The target is ribosome-binding factor A from Bacillota.

Target sequence: MEFSRLARISEELKREISDIIRNELKDPRVPMMTSVTKVEITNDLKYAKVYVSVLGDEDTVKNAFDGLNSAAGFVRKEVGSRIRLRYTPQIIFVRDTSIEYGAHISKLLHDINTNKPEHEEQ

Starting minibinder: SSYAENQREIRRLQRMIRGMKKAIKILRPMLAAAIADGNEEDTERSSTMIDTFYTFISIARRYIRKLRAQ

A model of the two together, with the target as the first chain:
Amino acid sequence: MEFSRLARISEELKREISDIIRNELKDPRVPMMTSVTKVEITNDLKYAKVYVSVLGDEDTVKNAFDGLNSAAGFVRKEVGSRIRLRYTPQIIFVRDTSIEYGAHISKLLHDINTNKPEHEEQ
Amino acid sequence: SSYAENQREIRRLQRMIRGMKKAIKILRPMLAAAIADGNEEDTERSSTMIDTFYTFISIARRYIRKLRAQ
């Protein structure tokens, strides 16, 4: 049942890490439009890859990952207090670019990120 | 930080919500097509994008409520 156990642990990690980032992490570099999209844990439970989507321009995303990476130890400590694991995995934050999929979606994201006022054309 | 500043931010967040809803509307038929084709990679990608946009909409709505309560 190793696959089912890893999947269960990964989903629990996703929920708890999402809550930690939203409610416990006070780094202003991490914007509110930050979402954990997936957690992949290694079979030996040593590492958890935490995929994160950030809505913003490249500077915003870069600053967000600087903040997330600097907080990895804090996040790991909080995970250890919330989930009973024999060994709490090390946290690795990875940028999820799935929301930038396709030229049309990329244009919509650009319009959202530039915060252009809506203007009606006839 | 004033009423006017809060109202400008609320309007900005509402525009972002509308844009994200447009993206979801485009993604739903793409997801359906990927499922029908048995394309697991594109199914996961499209599903993740839709879920992420719903999450961002939820966050934006929560912040709008916070600004209105101030």
């Amino acid at each position: 049942m190793e696959f089912s156990r890893l999947a269960r642990i990964s989903e629990e990690l996703k929920r708890e890490i999402s809550d930690i980032i939203r409610n416990e992490l006070k780094d202003p570099r991490v914007p509110m439009m930050t979402s954990v999209t997936k957690v992949e844990i290694t079979n030996d439970l040593k590492y958890a890859k935490v995929y994160v989507s950030v809505l913003g321009d490249e500077d915003t995303v870069k600053n967000a990952f600087d903040g997330l990476n600097s907080a990895a130890g804090f996040v790991r400590k909080e995970v250890g207090s919330r989930i009973r694991l024999r060994y709490t995995p090390q946290i690795i934050f990875v940028r999820d670019t799935s929301i930038e999929y396709g030229a049309h979606i990329s244009k919509l994201l650009h319009d959202i990120n530039t915060n252009k006022p809506e203007h009606e054309e006839q | 930080s004033s009423y006017a500043e809060n109202q400008r931010e609320i309007r900005r967040l509402q525009r972002m919500i509308r844009g994200m809803k447009k993206a979801i509307k485009i993604l739903r038929p793409m997801l359906a097509a990927a499922i029908a084709d048995g394309n697991e990679e594109d199914t996961e990608r499209s599903s993740t994008m839709i879920d992420t946009f719903y999450t961002f909409i939820s966050i934006a709505r929560r912040y709008i409520r916070k600004l209105r309560a101030q």

Every structure and effect on binding described here is computed, not measured.

## Round 1: Phe56

The binder's Phe56, on helix 2, rests against target Met33, Thr34, Ser35, Ser53 and Leu55. What does Phe56 to His do?

The variant ranks worse and is dropped. It cannot be placed reliably on the target, but a smaller, polar ring probably suits this partly greasy patch less well.

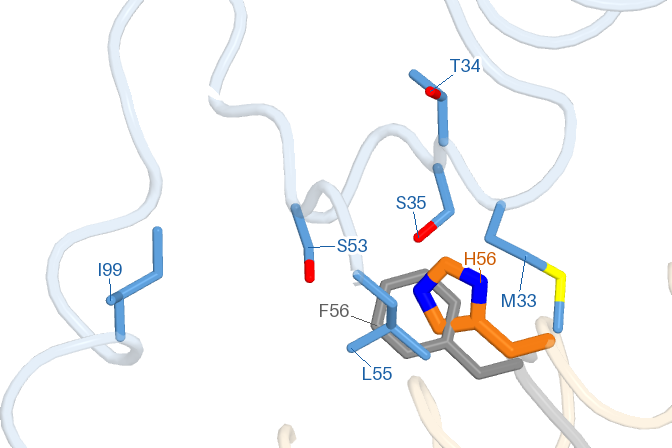
Phe56 to His, with the old side chain gray, the new one orange, and target residues including Met33, Ser35 and Leu55 blue. These views use one predicted model apiece and draw its polar contacts as dashes; the text follows the consensus of the predictions, so the two can differ.

## Round 2: Met20

On binder helix 1, Met20 only grazes target Leu55 and Ile112. How does Met20 to Glu fare?

The rank hardly moves, so the parent sequence stays. Glutamate skims the same residues and target Met33, perhaps remaining exposed enough for its charge to cost little.

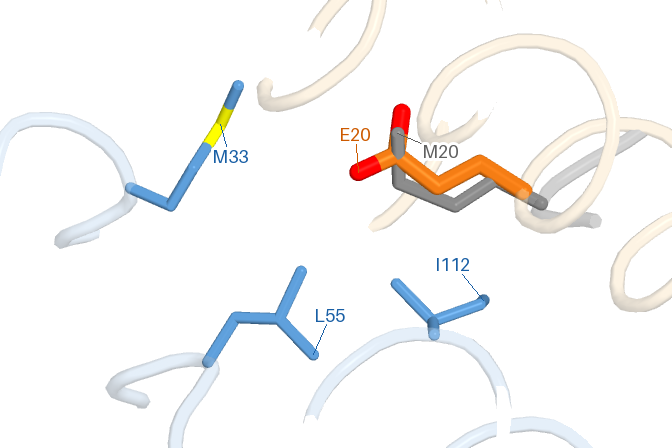
Met20 to Glu beside target Met33, Leu55 and Ile112.

## Round 3: Leu27

Binder Leu27, on helix 1, leans on target Ile105. What follows from Leu27 to Val?

This is a better predicted binder and becomes the parent sequence. Valine keeps the contact, while binder Phe53 gains target Ile99, so the helices may settle a little differently.

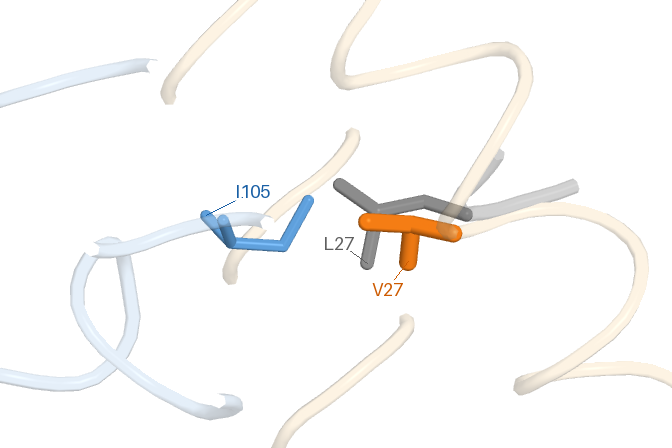
Leu27 to Val beside target Ile105.

## Round 4: Ala23

A turn away, binder Ala23 brushes target Ile105 and Leu108. Does Ala23 to Val matter?

It ranks about the same and is not kept. Valine finds no lasting contact, which suggests its extra carbons add nothing to the interface.

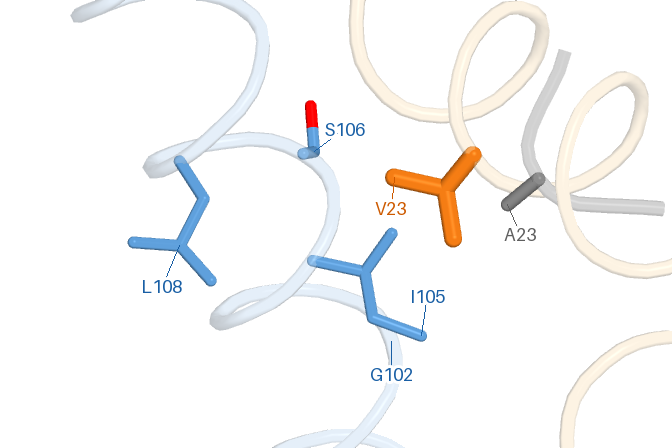
Ala23 to Val near target Ile105 and Leu108.

## Round 5: Met49

Met49, on binder helix 2, lies against target Ser98, Ile99, Tyr101 and Ile105. Where does Met49 to Ala rank?

It ranks far higher and joins the parent sequence. Alanine keeps only Ser98 and Ile99, and binder Phe56 gains target Val54. Methionine may have crowded this target loop despite its wider reach.

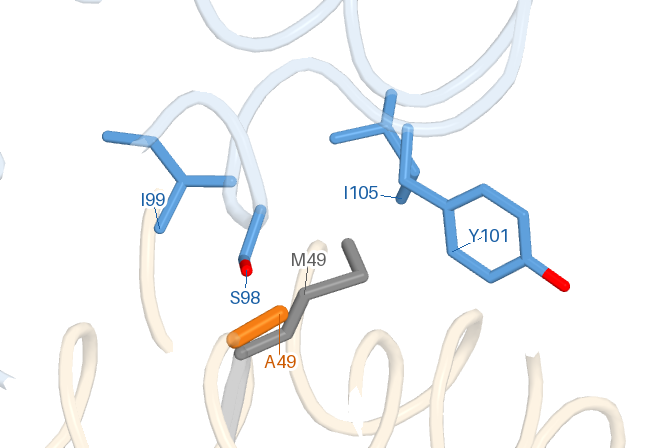
Met49 to Ala among target Ser98, Ile99, Tyr101 and Ile105.

## Round 6: Thr48

Next door, binder Thr48 touches target Thr37 and Ser98. What happens with Thr48 to Lys?

Predicted affinity is far lower, so threonine stays. Lysine retains both contacts and even forms a salt bridge with target Asp96. The contacts do not explain the loss, though confining a long, charged chain may be costly.

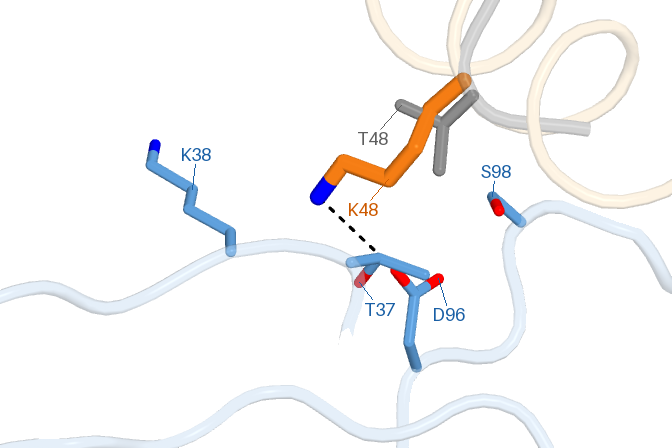
Thr48 to Lys with target Thr37, Lys38, Asp96 and Ser98.

## Round 7: Thr55

Thr55, on binder helix 2, just reaches target Ser35. What comes of Thr55 to Asp?

The ranking is essentially unchanged, as is the parent sequence. Aspartate sits against Ser35 and hydrogen-bonds to it, while binder Phe56 trades target Val54 for Ile99. The bond may only repay the cost of shedding water.

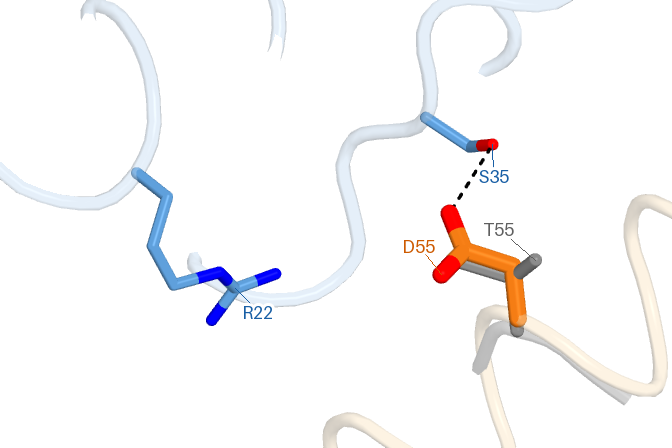
Thr55 to Asp near target Arg22 and Ser35.

## Round 8: Ala49

Binder Ala49 meets target Ser98 and Ile99. What if Ala49 to Gly removes its methyl group?

Predicted affinity is similar, and alanine is retained. Glycine only skims the loop, and contacts shift elsewhere, including a new hydrogen bond from binder Asp42 to target Tyr101. Smallness seems to matter more than the methyl itself.

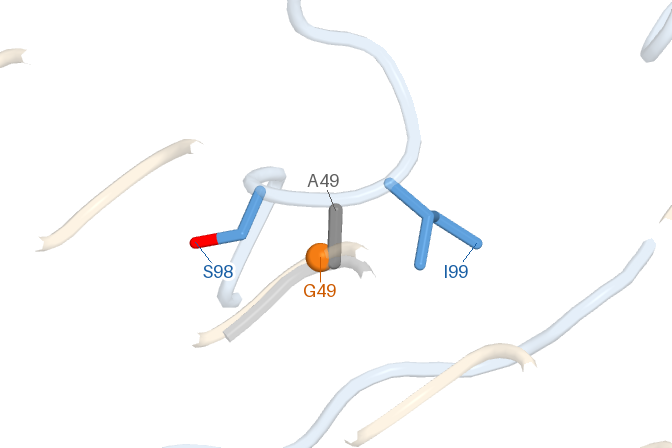
Ala49 to Gly beside target Ser98 and Ile99.

## Round 9: Ala60

Ala60, on binder helix 2, lightly touches target Met33. How does Ala60 to Tyr compare?

It is a far poorer predicted binder and is discarded. Tyrosine and binder Met20 both press on Met33, but binder Ile26 loses target Ile105 and binder Phe56 loses target Val54. The ring plausibly wedges the binder out of position.

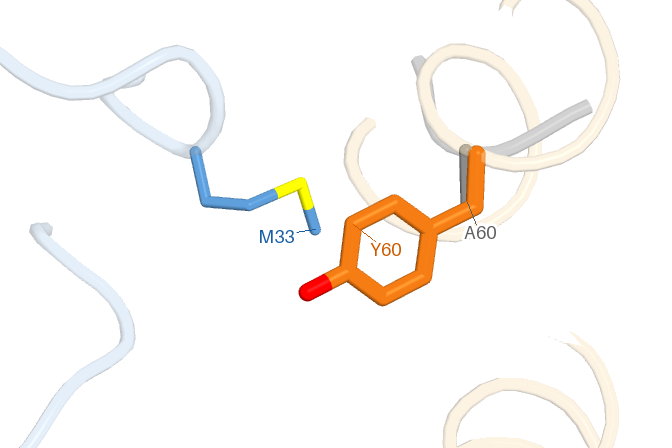
Ala60 to Tyr beside target Met33.

## Round 10: Arg15, Asp42 and Ile59

Binder Arg15 grazes target Asn115, Lys116 and Pro117, binder Asp42 grazes target Tyr101, and binder Ile59 rests on target Met32 and Met33. What do Arg15 to Lys, Asp42 to Glu and Ile59 to Asn do together?

The trio ranks lower and is left behind. Lys15 and Glu42 remain marginal, while Asn59 hydrogen-bonds to the Met32 backbone but loses Met33. Reduced hydrophobic contact is a plausible cause, though no substitution is tested alone.

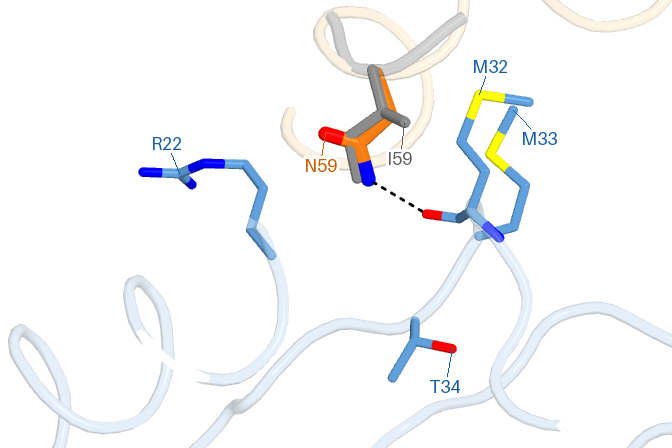
Ile59 to Asn with target Arg22, Met32, Met33 and Thr34.

## Round 11: Arg12, Met20 and Arg45

Binder Arg12 contacts target Asn115, binder Met20 skims target Leu55 and Ile112, and binder Arg45 lies along target Ser98 and Tyr101. What about Arg12 to Leu, Met20 to Val and Arg45 to Trp?

The combination ranks far worse, and the parent sequence stands. Leu12 scarcely reaches Asn115, Val20 stays peripheral, and Trp45 keeps only Tyr101. Replacing flexible arginines near polar residues may hurt, but the blame cannot be divided.

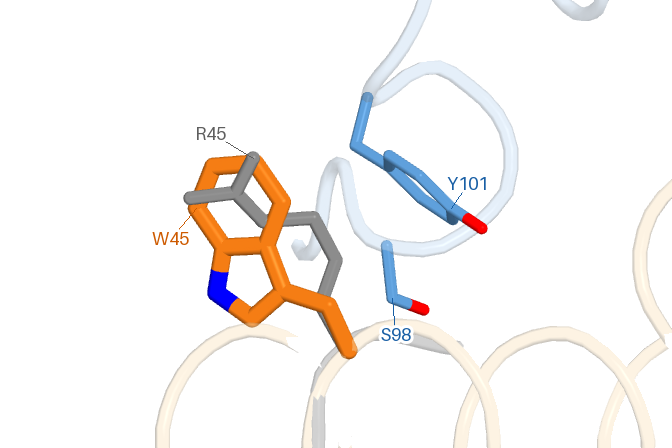
Arg45 to Trp beside target Ser98 and Tyr101.

## Round 12: Met20

Binder Met20 still sits at the fringe of target Leu55 and Ile112. What does Met20 to Phe bring?

It ranks about level and is not adopted. The ring settles onto both residues and target Met33, but binder Phe56 exchanges target Ser53 and Val54 for Ile99. Gains and losses may cancel.

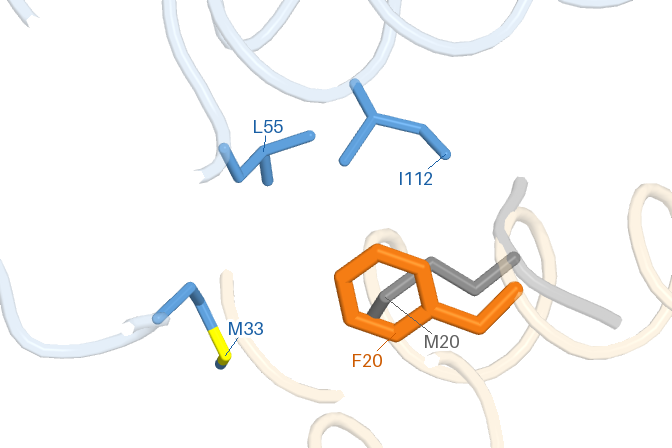
Met20 to Phe among target Met33, Leu55 and Ile112.

## Round 13: Val27

Binder Val27 contacts target Ile105. How does the position respond to Val27 to Phe?

Predicted affinity holds steady, and valine remains. Phenylalanine adds target Ile99, while binder Ile26 loses target His104. Since a large ring matches valine, size alone cannot explain valine's advantage over leucine.

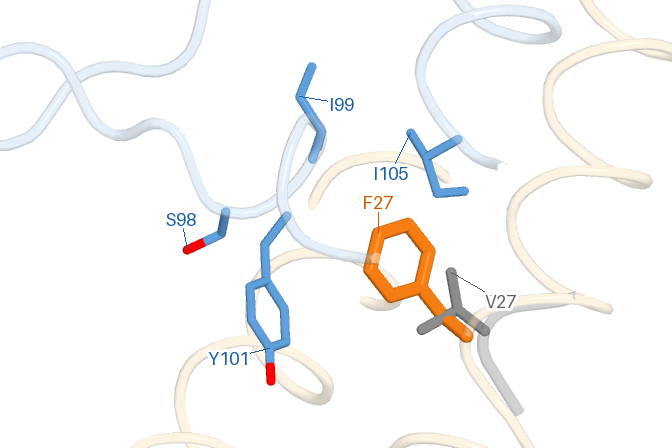
Val27 to Phe near target Ile99, Tyr101 and Ile105.

## Round 14: Met20, Thr55 and Tyr63

Binder Met20 brushes target Leu55 and Ile112, binder Thr55 brushes target Ser35, and binder Tyr63, late in helix 2, rests on target Met32. Where do Met20 to Phe, Thr55 to Asp and Tyr63 to Glu lead?

The design ranks better, and all three enter the parent sequence. Phe20 covers target Met33, Leu55 and Ile112, and Glu63 keeps Met32. Asp55 hydrogen-bonds to Ser35 and now forms a salt bridge with target Arg22. Phe20 and Asp55 were each neutral alone, so the gain may come from Glu63 or from the combination.

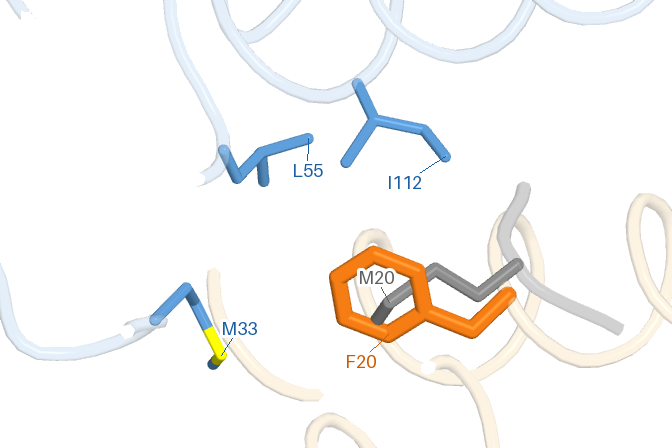
Met20 to Phe with target Met33, Leu55 and Ile112.

## Round 15: Thr52

Midway along binder helix 2, Thr52 touches target Ile99. What happens when Thr52 to Val swaps its hydroxyl for a methyl?

The rank is much the same, so threonine stays. Valine adds target Ser35 and Ser53, but these polar neighbors probably offer a methyl little reward.

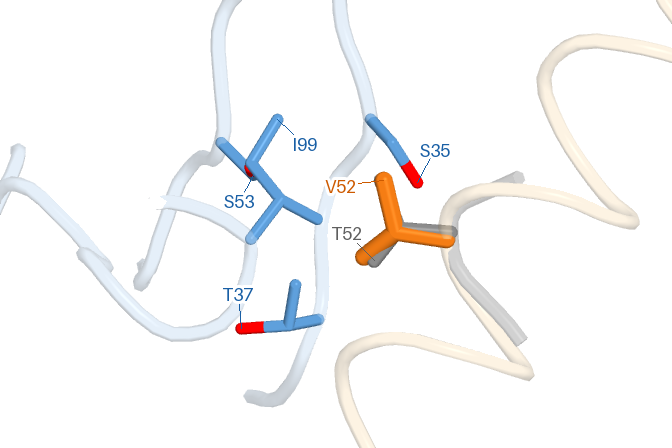
Thr52 to Val among target Ser35, Thr37, Ser53 and Ile99.

## Round 16: Arg18, Arg45 and Arg62

Binder Arg18 grazes target Glu118, binder Arg45 contacts target Ser98 and Tyr101, and binder Arg62 abuts the like-charged target Arg22. What is the effect of Arg18 to Val, Arg45 to Lys and Arg62 to Met?

This is a comparable predicted binder, and none is carried forward. Val18 and Met62 make no stable contact, while Lys45 keeps both partners and hydrogen-bonds to the backbone of target Glu100. Relief from repulsion may offset the lost contacts.

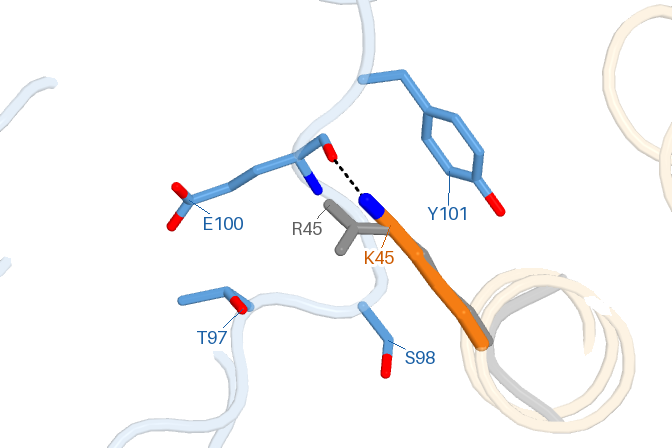
Arg45 to Lys near target Ser98, Glu100 and Tyr101.

## Round 17: Val27, Ala49 and Ile57

Binder Val27 now only skims target Ile105, binder Ala49 meets target Ser98 and Ile99, and binder Ile57 has no consistent target partner. How do Val27 to Ala, Ala49 to Gly and Ile57 to Thr fare?

They rank alongside the parent sequence, which is kept. Ala27 and Gly49 touch lightly, Thr57 stays out of contact, and binder Asp42 replaces binder Ser46 in hydrogen-bonding to target Tyr101. These positions apparently tolerate trimming together.

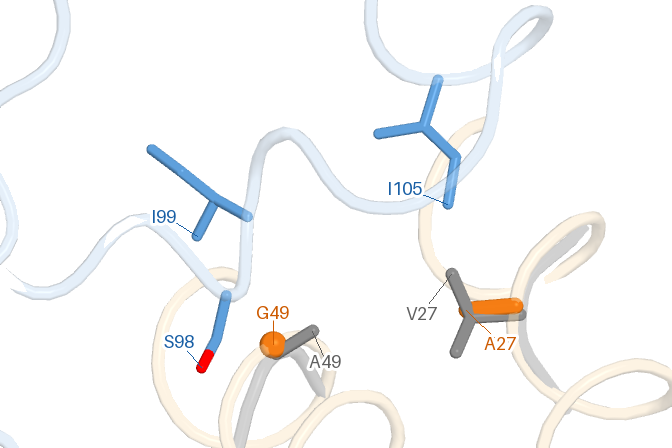
Ala49 to Gly and Val27 to Ala with target Ser98, Ile99 and Ile105.

## What the target wants

The best design ranks far above the start and carries Met20 to Phe, Leu27 to Val, Met49 to Ala, Thr55 to Asp and Tyr63 to Glu.

Final sequence: SSYAENQREIRRLQRMIRGFKKAIKIVRPMLAAAIADGNEEDTERSSTAIDTFYDFISIARREIRKLRAQ

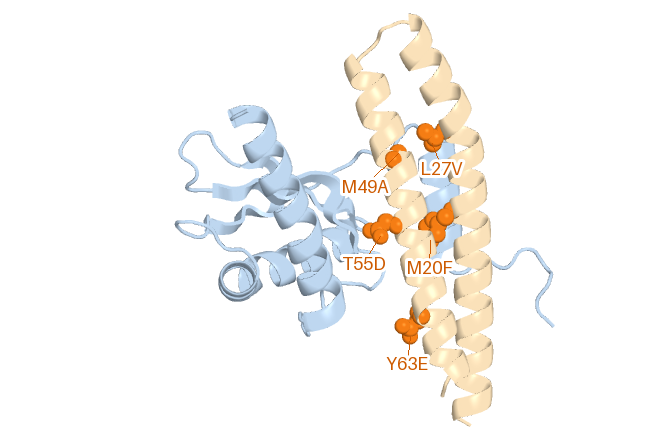
The final complex, with the target pale blue, the binder pale orange, and side chains that differ from the start as orange spheres.

The predictions favor a hydrophobic center, with binder Phe56 on target Met33, Leu55 and Ile99, and binder Ile59 on target Met32 and Met33. Binder Met16, Phe20, Ile26 and Phe53 line the target helix running from His104 to Ile112. At the edge, acidic binder residues at 55 and 63 are favored as a set with Phe20.

Compact side chains are preferred at three binder positions: alanine or glycine at 49, threonine at 48 and alanine at 60. Position 27 takes valine or phenylalanine over leucine, and 52 accepts threonine or valine.

The predictions argue against histidine at 56 and bulk at 48, 49 or 60, even when it adds contacts. Less certainly, they also disfavor a polar residue at 59 and hydrophobic replacements for binder Arg12 and Arg45.